A phenylalanine on a helix of the target, a response regulator receiver domain-containing protein from Rhizobium, sits at the center of the site covered by an 88-residue helical minibinder. All structures and outcomes described here are computed, and none has been measured.

Target sequence: MPSTSALEGTVVIVQDEADIARRLELALSQAGATVFVTSAIRETVDLMWSLKPSAVLLDPVPDTVGALFLAAQAKEQGIVLIHHADGDQGPCDIRVARTRGASAVVDALVARFPADA

Starting binder: MSEKSKKKVIKQAVEILIALIEENGEVDPEIKELLKELRRIAEEDEIDYEELSDALKELIAPMADKSPEIGERLAEFLYLLQTFFGDN

Predicted structure:
């Protein structure tokens, strides 16, 4: 198969440091997702309200307070919250270890949002 | 959001912020009283969000003078409270 659309129809917000967010954006887009990259909690909150994304992908470590609020909002909206972090850094639906790369994140999302083949 | 979920989030956030403030250094008596009040508000069966917001606002300036980073964390918490639990 020359390309994949495993995440076609999904909308994903990515909040992480710039280099990691770019790698995640590339991998998710190559899998067919529509990706929005944010750098701040305020931006992510705004997009969660306006876009109603399928998932939010977050490194919670730099701002654990903001991550708590995002988790509560994601639960209310039915948005899947993925932590890309080591250990238990608070509530989320999916945990992907920080040492694992972008492909592990894509695999977790594909498993959660299976597309019609 | 349920009041149980709001209380859980607020209690956890207050404890994180208190720990950050106390780790920053010596806390004068006025700040100690504000932290005690913040913890008391967060432990109530029904959280008074205006009282919580007022307590946070009183902490911002003195903590920002000691640590701009802690001042920003307090301001961000106030923003999140207003966004998620505001009077709207």
């Amino acid at each position: 198969m020359p390309s994949t659309s495993a995440l076609e129809g999904t909308v994903v917000i990515v909040q992480d440091e710039a280099d990691i967010a770019r790698r995640l954006e590339l991998a998710l887009s190559q899998a067919g997702a529509t990706v929005f990259v944010t750098s701040a909690i305020r931006e992510t909150v705004d997009l969660m309200w306006s876009l109603k994304p399928s998932a939010v992908l977050l490194d919670p470590v730099p701002d654990t307070v903001g991550a708590l609020f995002l988790a509560a909002q994601a639960k209310e909206q039915g948005i899947v919250l993925i932590h890309h972090a080591d250990g238990d850094q608070g509530p989320c639906d999916i945990r992907v270890a920080r040492t694992r790369g972008a492909s592990a994140v894509v695999d977790a999302l594909v498993a959660r949002f299976p597309a019609d083949a | 959001m349920s009041e149980k979920s709001k209380k859980k989030v607020i209690k956890q956030a207050v404890e994180i912020l208190i720990a950050l403030i106390e780790e920053n250094g010596e806390v004068d008596p006025e700040i100690k009283e504000l932290l005690k009040e913040l913890r008391r508000i967060a432990e109530e069966d029904e959280i008074d969000y205006e009282e919580l917001s007022d307590a946070l606002k009183e902490l911002i300036a003195p903590m920002a003078d000691k640590s701009p980073e802690i001042g920003e964390r307090l301001a961000e918490f106030l923003y999140l409270l207003q966004t998620f639990f505001g009077d709207n």

That phenylalanine is target Phe69. Binder Val9 on helix 1 meets it, as do Phe77, Leu80, Leu81 and Phe84 on helix 4. Nearby, the target offers nonpolar Val65 and Leu68 and charged Arg42 and Asp63. Every mutation is in the binder, and each mutant is compared with the parent, the best design so far.

E76A is computed to be strongly unfavorable. Binder Glu76, on helix 4, forms a salt bridge with target Arg42, although it also lies near the like charge of target Asp63. Alanine gives up the bridge and offers little in its place, which may be why the mutant finds no reliable pose.

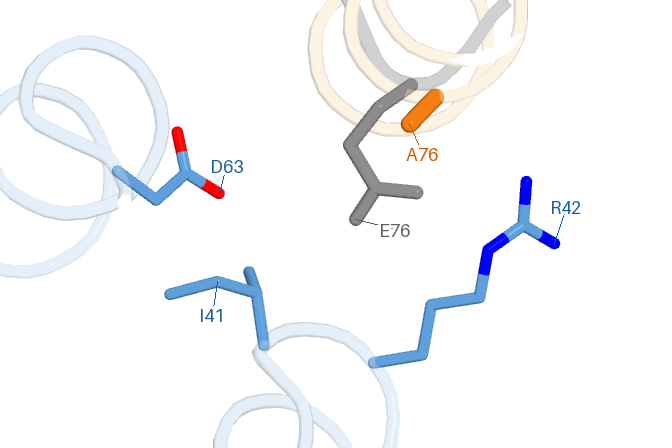
E76A on the parent's pose beside target Ile41, Arg42 and Asp63, with the old side chain gray, the new one orange and target residues blue. Dashes in these pictures mark polar contacts in a single prediction; a bond that most other predictions lack is treated as absent in the text.

With S5Q+F84L, the mutant ranks far worse and its placement is uncertain. Binder Ser5 has no steady contact, whereas Phe84 lies against target Val45, Phe69 and Gln73. Leucine covers less surface than that ring, but the two mutations cannot be separated here.

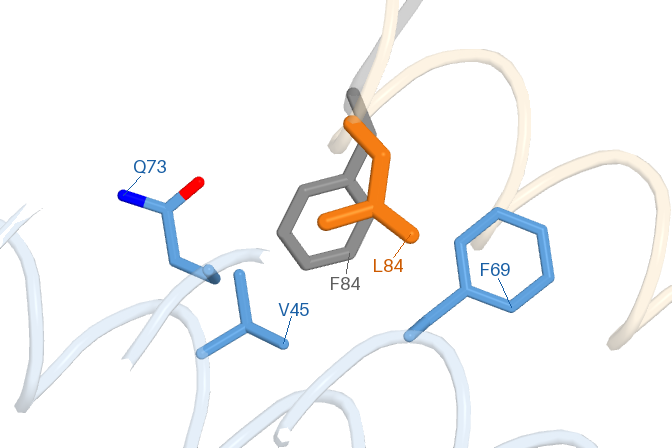
F84L laid onto the parent's pose, with target Val45, Phe69 and Gln73.

Q12T+I16Y+Y79D improves the modelled interface, and the binder shifts. Binder Gln12 touched target Leu68; Thr12 instead meets target Ala72 and hydrogen-bonds to target Glu76. Binder Ile16 touched target Val65, while the broader Tyr16 spreads over target Leu68, Ala71, Ala72 and Pro91, a nonpolar patch that plausibly suits a ring. Asp79 gives up the contact Tyr79 made with target Arg42. Elsewhere, binder Met1 and Ser5 reach target Trp49, and binder Arg73 loses its hydrogen bond to the backbone of target Pro62. No single mutation can be credited, and all three pass into the new parent.

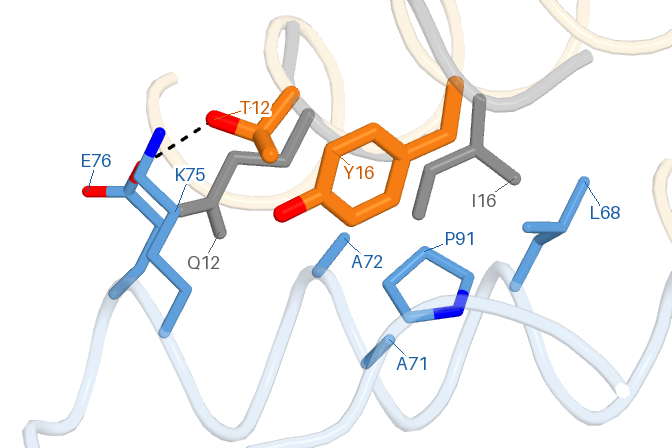
I16Y and Q12T, with the old binder laid onto the new pose, beside target Leu68, Ala71, Ala72, Lys75, Glu76 and Pro91.

The predicted effect of E76K+F77K+F84Y is strongly negative, leaving no dependable pose. Lysine at binder position 76 might have suited nearby target Asp63. However, Lys77 puts a charge where a ring covered target Val65 and Phe69, and Tyr84 brings a hydroxyl toward target Val45, Trp49 and Phe69. Burying polar groups is a likely cost.

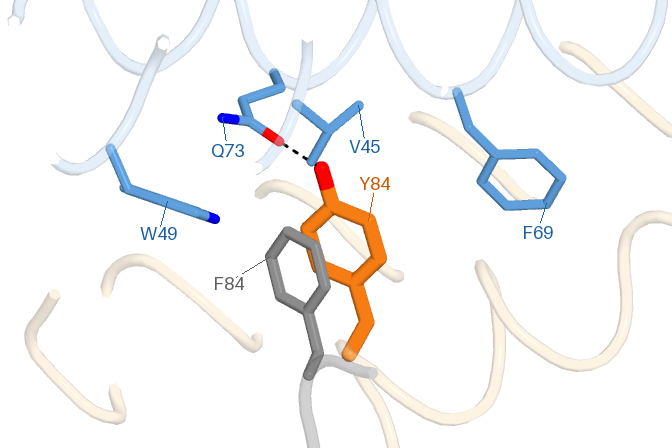
F84Y with target Val45, Trp49, Phe69 and Gln73.

Y16N+F84I ranks worse, and the binder no longer settles convincingly. Small, polar asparagine is unlikely to cover the Leu68 to Pro91 patch of the target as tyrosine does, and isoleucine removes the ring next to target Trp49 and Phe69. Either loss could contribute.

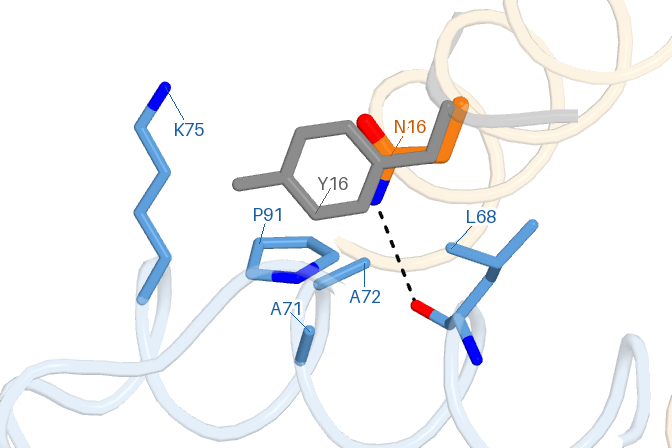
Y16N with target Leu68, Ala71, Ala72, Lys75 and Pro91.

Under T12K alone, the modelled interface deteriorates. Lysine might be expected to pair with target Glu76, but it ends up against target Leu68, and the threonine's hydrogen bond is gone. The pose shifts, taking binder Tyr16 off target Ala71 and Ala72. A short side chain seems to let helix 1 sit closer here.

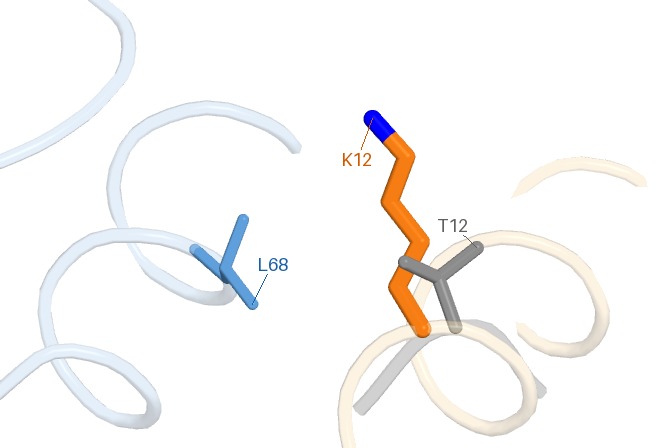
T12K near target Leu68, with the old binder laid onto the new pose.

Y16R+F77L+L81P is computed to be highly unfavorable, with no trustworthy pose. Arginine brings charge to the nonpolar patch under binder Tyr16, and leucine shrinks the cover over target Val65 and Phe69. Binder Leu81 only grazes target Phe69, but proline there could distort helix 4.

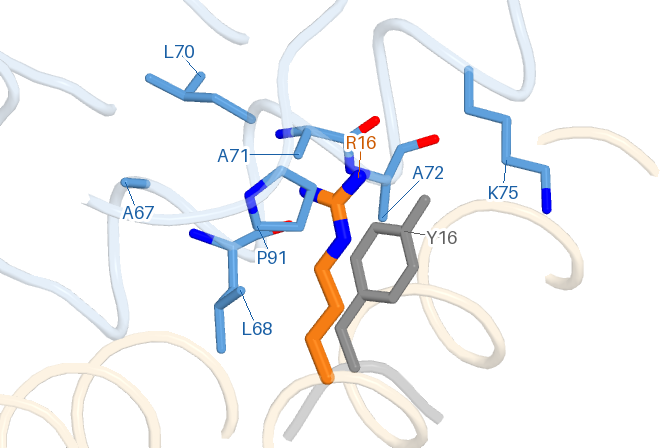
Y16R on the parent's pose, among target Ala67, Leu68, Leu70, Ala71, Ala72, Lys75 and Pro91.

F77L+L80R+F84L also ranks far worse. All three original side chains touch target Phe69. The mutant trades two rings for leucines and puts a positive charge between them, not far from target Arg42, which together may explain why it cannot be placed with confidence.

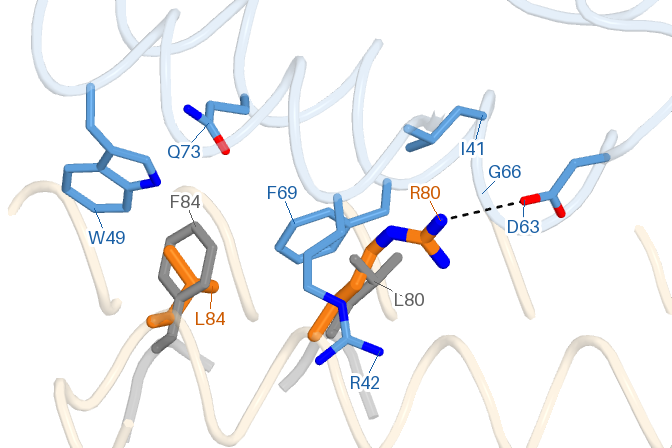
F84L and L80R with target Ile41, Arg42, Trp49, Asp63, Gly66, Phe69 and Gln73.

For V9A+L80Q, the predicted effect is large and negative, and the pose becomes unreliable. Binder Val9 nestles among target Trp49, Phe69, Gln73 and Glu76, a space alanine would fill less well. Glutamine replaces Leu80 with a polar group beside target Phe69. Both helices probably lose nonpolar contact.

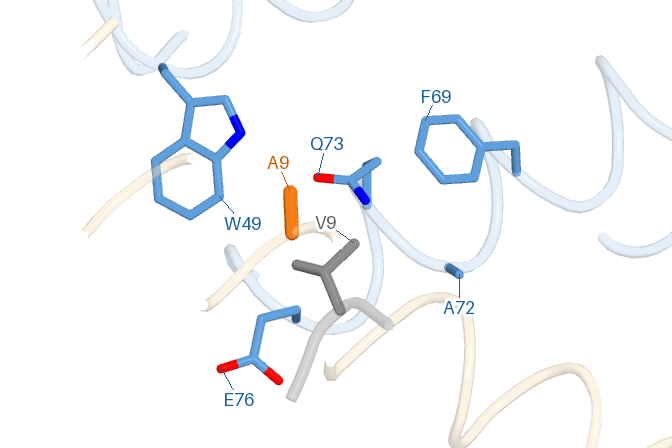
V9A with target Trp49, Phe69, Ala72, Gln73 and Glu76.

F77V+L81F+T83K ranks worse and yields no clear pose. Valine has much less reach toward target Val65 and Phe69 than binder Phe77, and a new ring at position 81 apparently does not compensate. Lysine replaces Thr83, which lightly brushes target Arg42 and Asp46, so it could meet either repulsion or attraction.

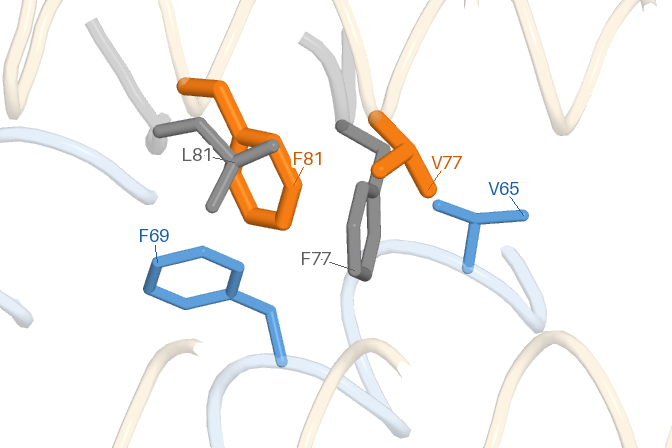
F77V and L81F with target Val65 and Phe69.

With S5L+K8L+F77V, the modelled interface deteriorates sharply and the placement is again doubtful. Binder Ser5 touches target Trp49, and Lys8 lies against target Glu76, where leucine would remove a complementary charge. Every mutant that replaces binder Phe77 has fared poorly, though always with other mutations present.

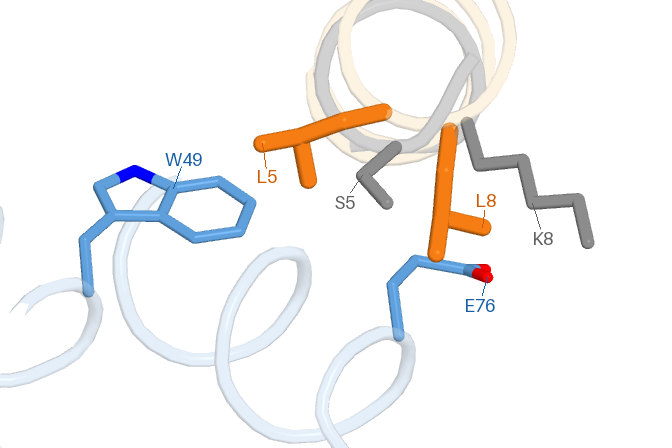
S5L and K8L on the parent's pose, with target Trp49 and Glu76.

I10V+L20I is computed to be unfavorable. Both are conservative changes in helix 1, yet Val10 loses the contact Ile10 had with target Phe69, and Ile20 keeps target Leu68 but loses Thr64. Reach and branching appear to matter even when the chemistry stays nonpolar.

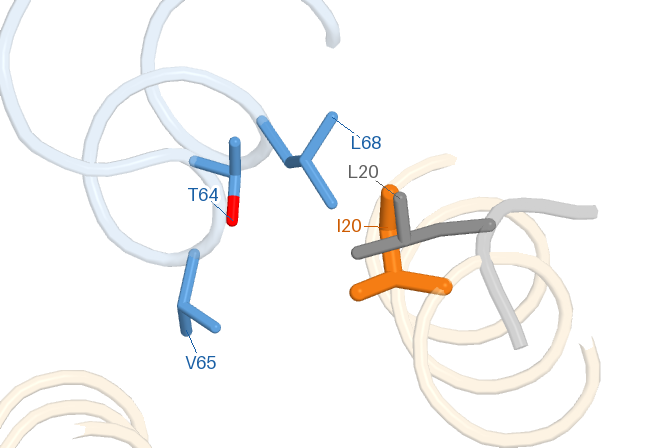
L20I with target Thr64, Val65 and Leu68.

E76Y ranks better. In this parent, binder Glu76 sits near target Asp63 without a steady salt bridge to offset the like charge. Tyrosine only skims Asp63, and it probably helps by removing repulsion while keeping the bulk that alanine lacked in the earlier pose. Binder Arg73 regains its hydrogen bond to the backbone of target Pro62 and Leu80 reaches target Arg42, though Thr12 loses some contact with target Glu76. This mutant becomes the parent.

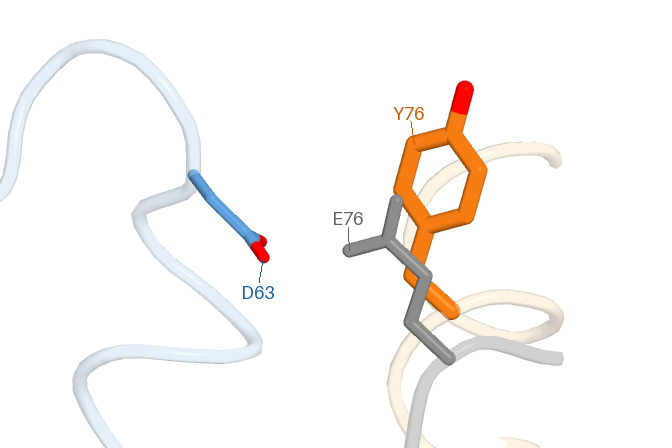
E76Y beside target Asp63.

The predicted effect of V9S+F84L is strongly negative, with no credible pose. Serine puts a small polar group where binder Val9 fits against target Trp49 and Phe69. Leucine again replaces Phe84, which here spans target Val45, Trp49, Phe69 and Gln73.

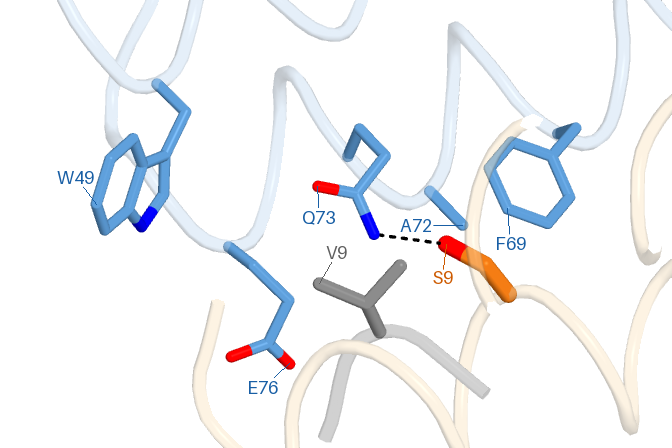
V9S with target Trp49, Phe69, Ala72, Gln73 and Glu76.

M1S+I31V+T83I leaves the ranking about the same. Serine drops the contact of binder Met1 with target Trp49, and position 31, in helix 2, has no steady target contact either way. Ile83 keeps the threonine's contact with target Arg42 and adds Val45 and Asp46. The changes may cancel or may each matter little, and the parent stays.

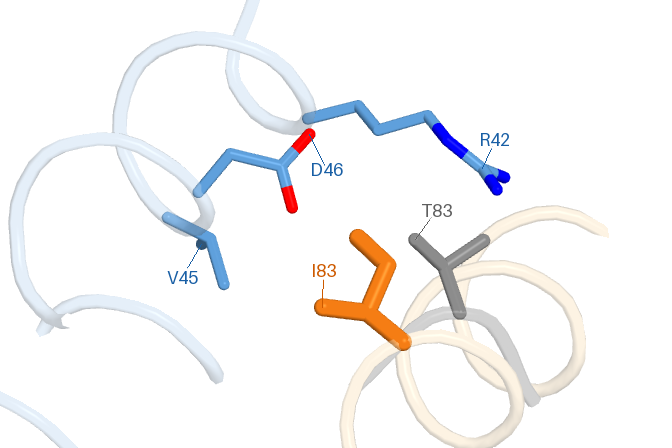
T83I with target Arg42, Val45 and Asp46, the old binder laid onto the new pose.

M1S+F84L is also computed to be roughly neutral and is not kept. Ser1 again lets go of target Trp49. Leu84 retains target Trp49 and Phe69 but loses Val45 and Gln73, while binder Thr83 picks up target Val45 and Thr12 recovers contact with target Glu76. Leucine can therefore be tolerated at position 84 in this parent, which points to V9S as the main problem in V9S+F84L.

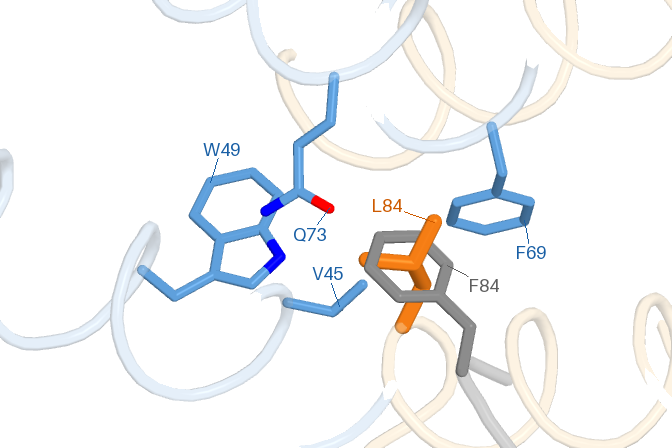
F84L with target Val45, Trp49, Phe69 and Gln73.

L17W+R73L ranks far worse. Trp17 rests on target Val65, which Leu17 hardly reached, and binder Tyr76 also gains that contact. Leu73 keeps Val65 but loses the arginine's contact with target Asp63 and its hydrogen bond to the backbone of target Pro62. Losing this polar anchor is a plausible cause, although the bulky tryptophan may also be at fault.

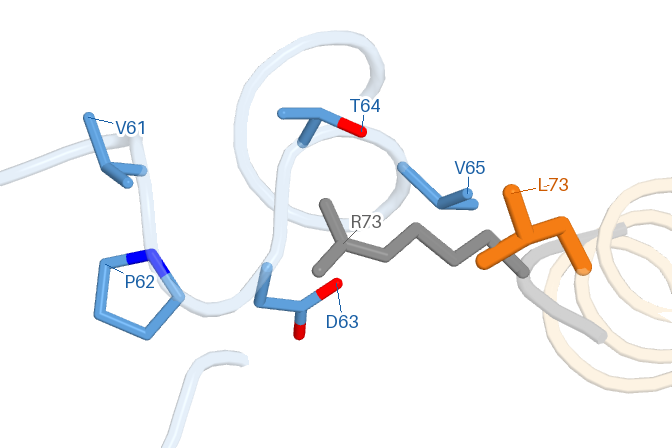
R73L with target Val61, Pro62, Asp63, Thr64 and Val65.

L52I+D87L greatly improves the modelled interface and is carried forward. Binder position 52, in helix 3, has no steady target contact before or after. Asp87, in the tail beyond helix 4, had none either, but Leu87 lies against target Asp46 and Trp49. The backbone of binder Asn88 now hydrogen-bonds to target Trp49, and Thr12 regains contact with target Glu76. Swapping an acid for a nonpolar group beside an aspartate and an indole is the likelier explanation, though neither mutation is tested alone.

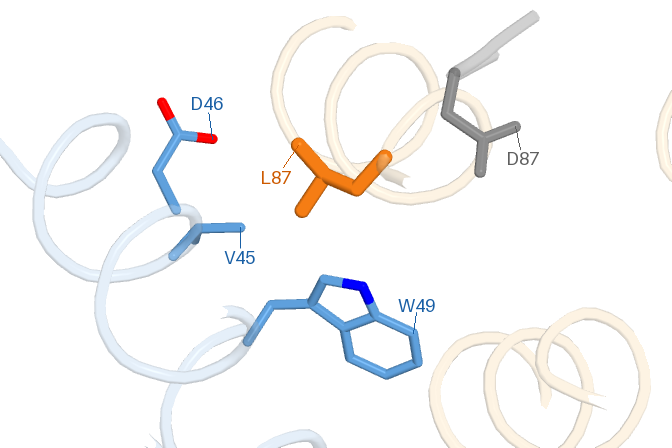
D87L with target Val45, Asp46 and Trp49, the old binder laid onto the new pose.

This mutant, Q12T+I16Y+L52I+E76Y+Y79D+D87L relative to the start, is the best overall. It ranks far better than the starting binder, and its predicted interface is confident. In that model, binder Tyr76 hydrogen-bonds to the backbone of target Arg42, and binder Asp79 forms a salt bridge with the same arginine.

Final binder: MSEKSKKKVIKTAVEYLIALIEENGEVDPEIKELLKELRRIAEEDEIDYEEISDALKELIAPMADKSPEIGERLAYFLDLLQTFFGLN

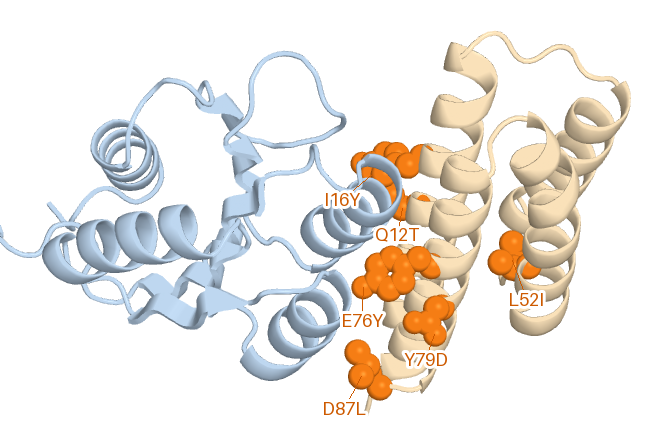
The final complex, with the target pale blue, the binder pale orange and side chains that differ from the start as orange spheres.

For this target, the predictions favor a nonpolar cluster around Phe69, supplied by binder Val9, Phe77, Leu80, Leu81 and Phe84, with leucine tolerated at position 84 in one setting. On helix 1, they favor a short hydrogen-bonding residue at position 12 for target Glu76 and a broad ring at position 16 over target Leu68, Ala71, Ala72 and Pro91. At the edges, they favor binder Arg73 against the backbone of target Pro62, a large neutral residue at position 76 near target Asp63, and a nonpolar residue at position 87 beside target Trp49. They disfavor charged, polar or much smaller side chains in the central cluster, lysine at position 12, and acids left unpaired near the target's aspartates. Only the preferences at positions 12 and 76 rest on single mutations; the others are inferred from combinations and contacts.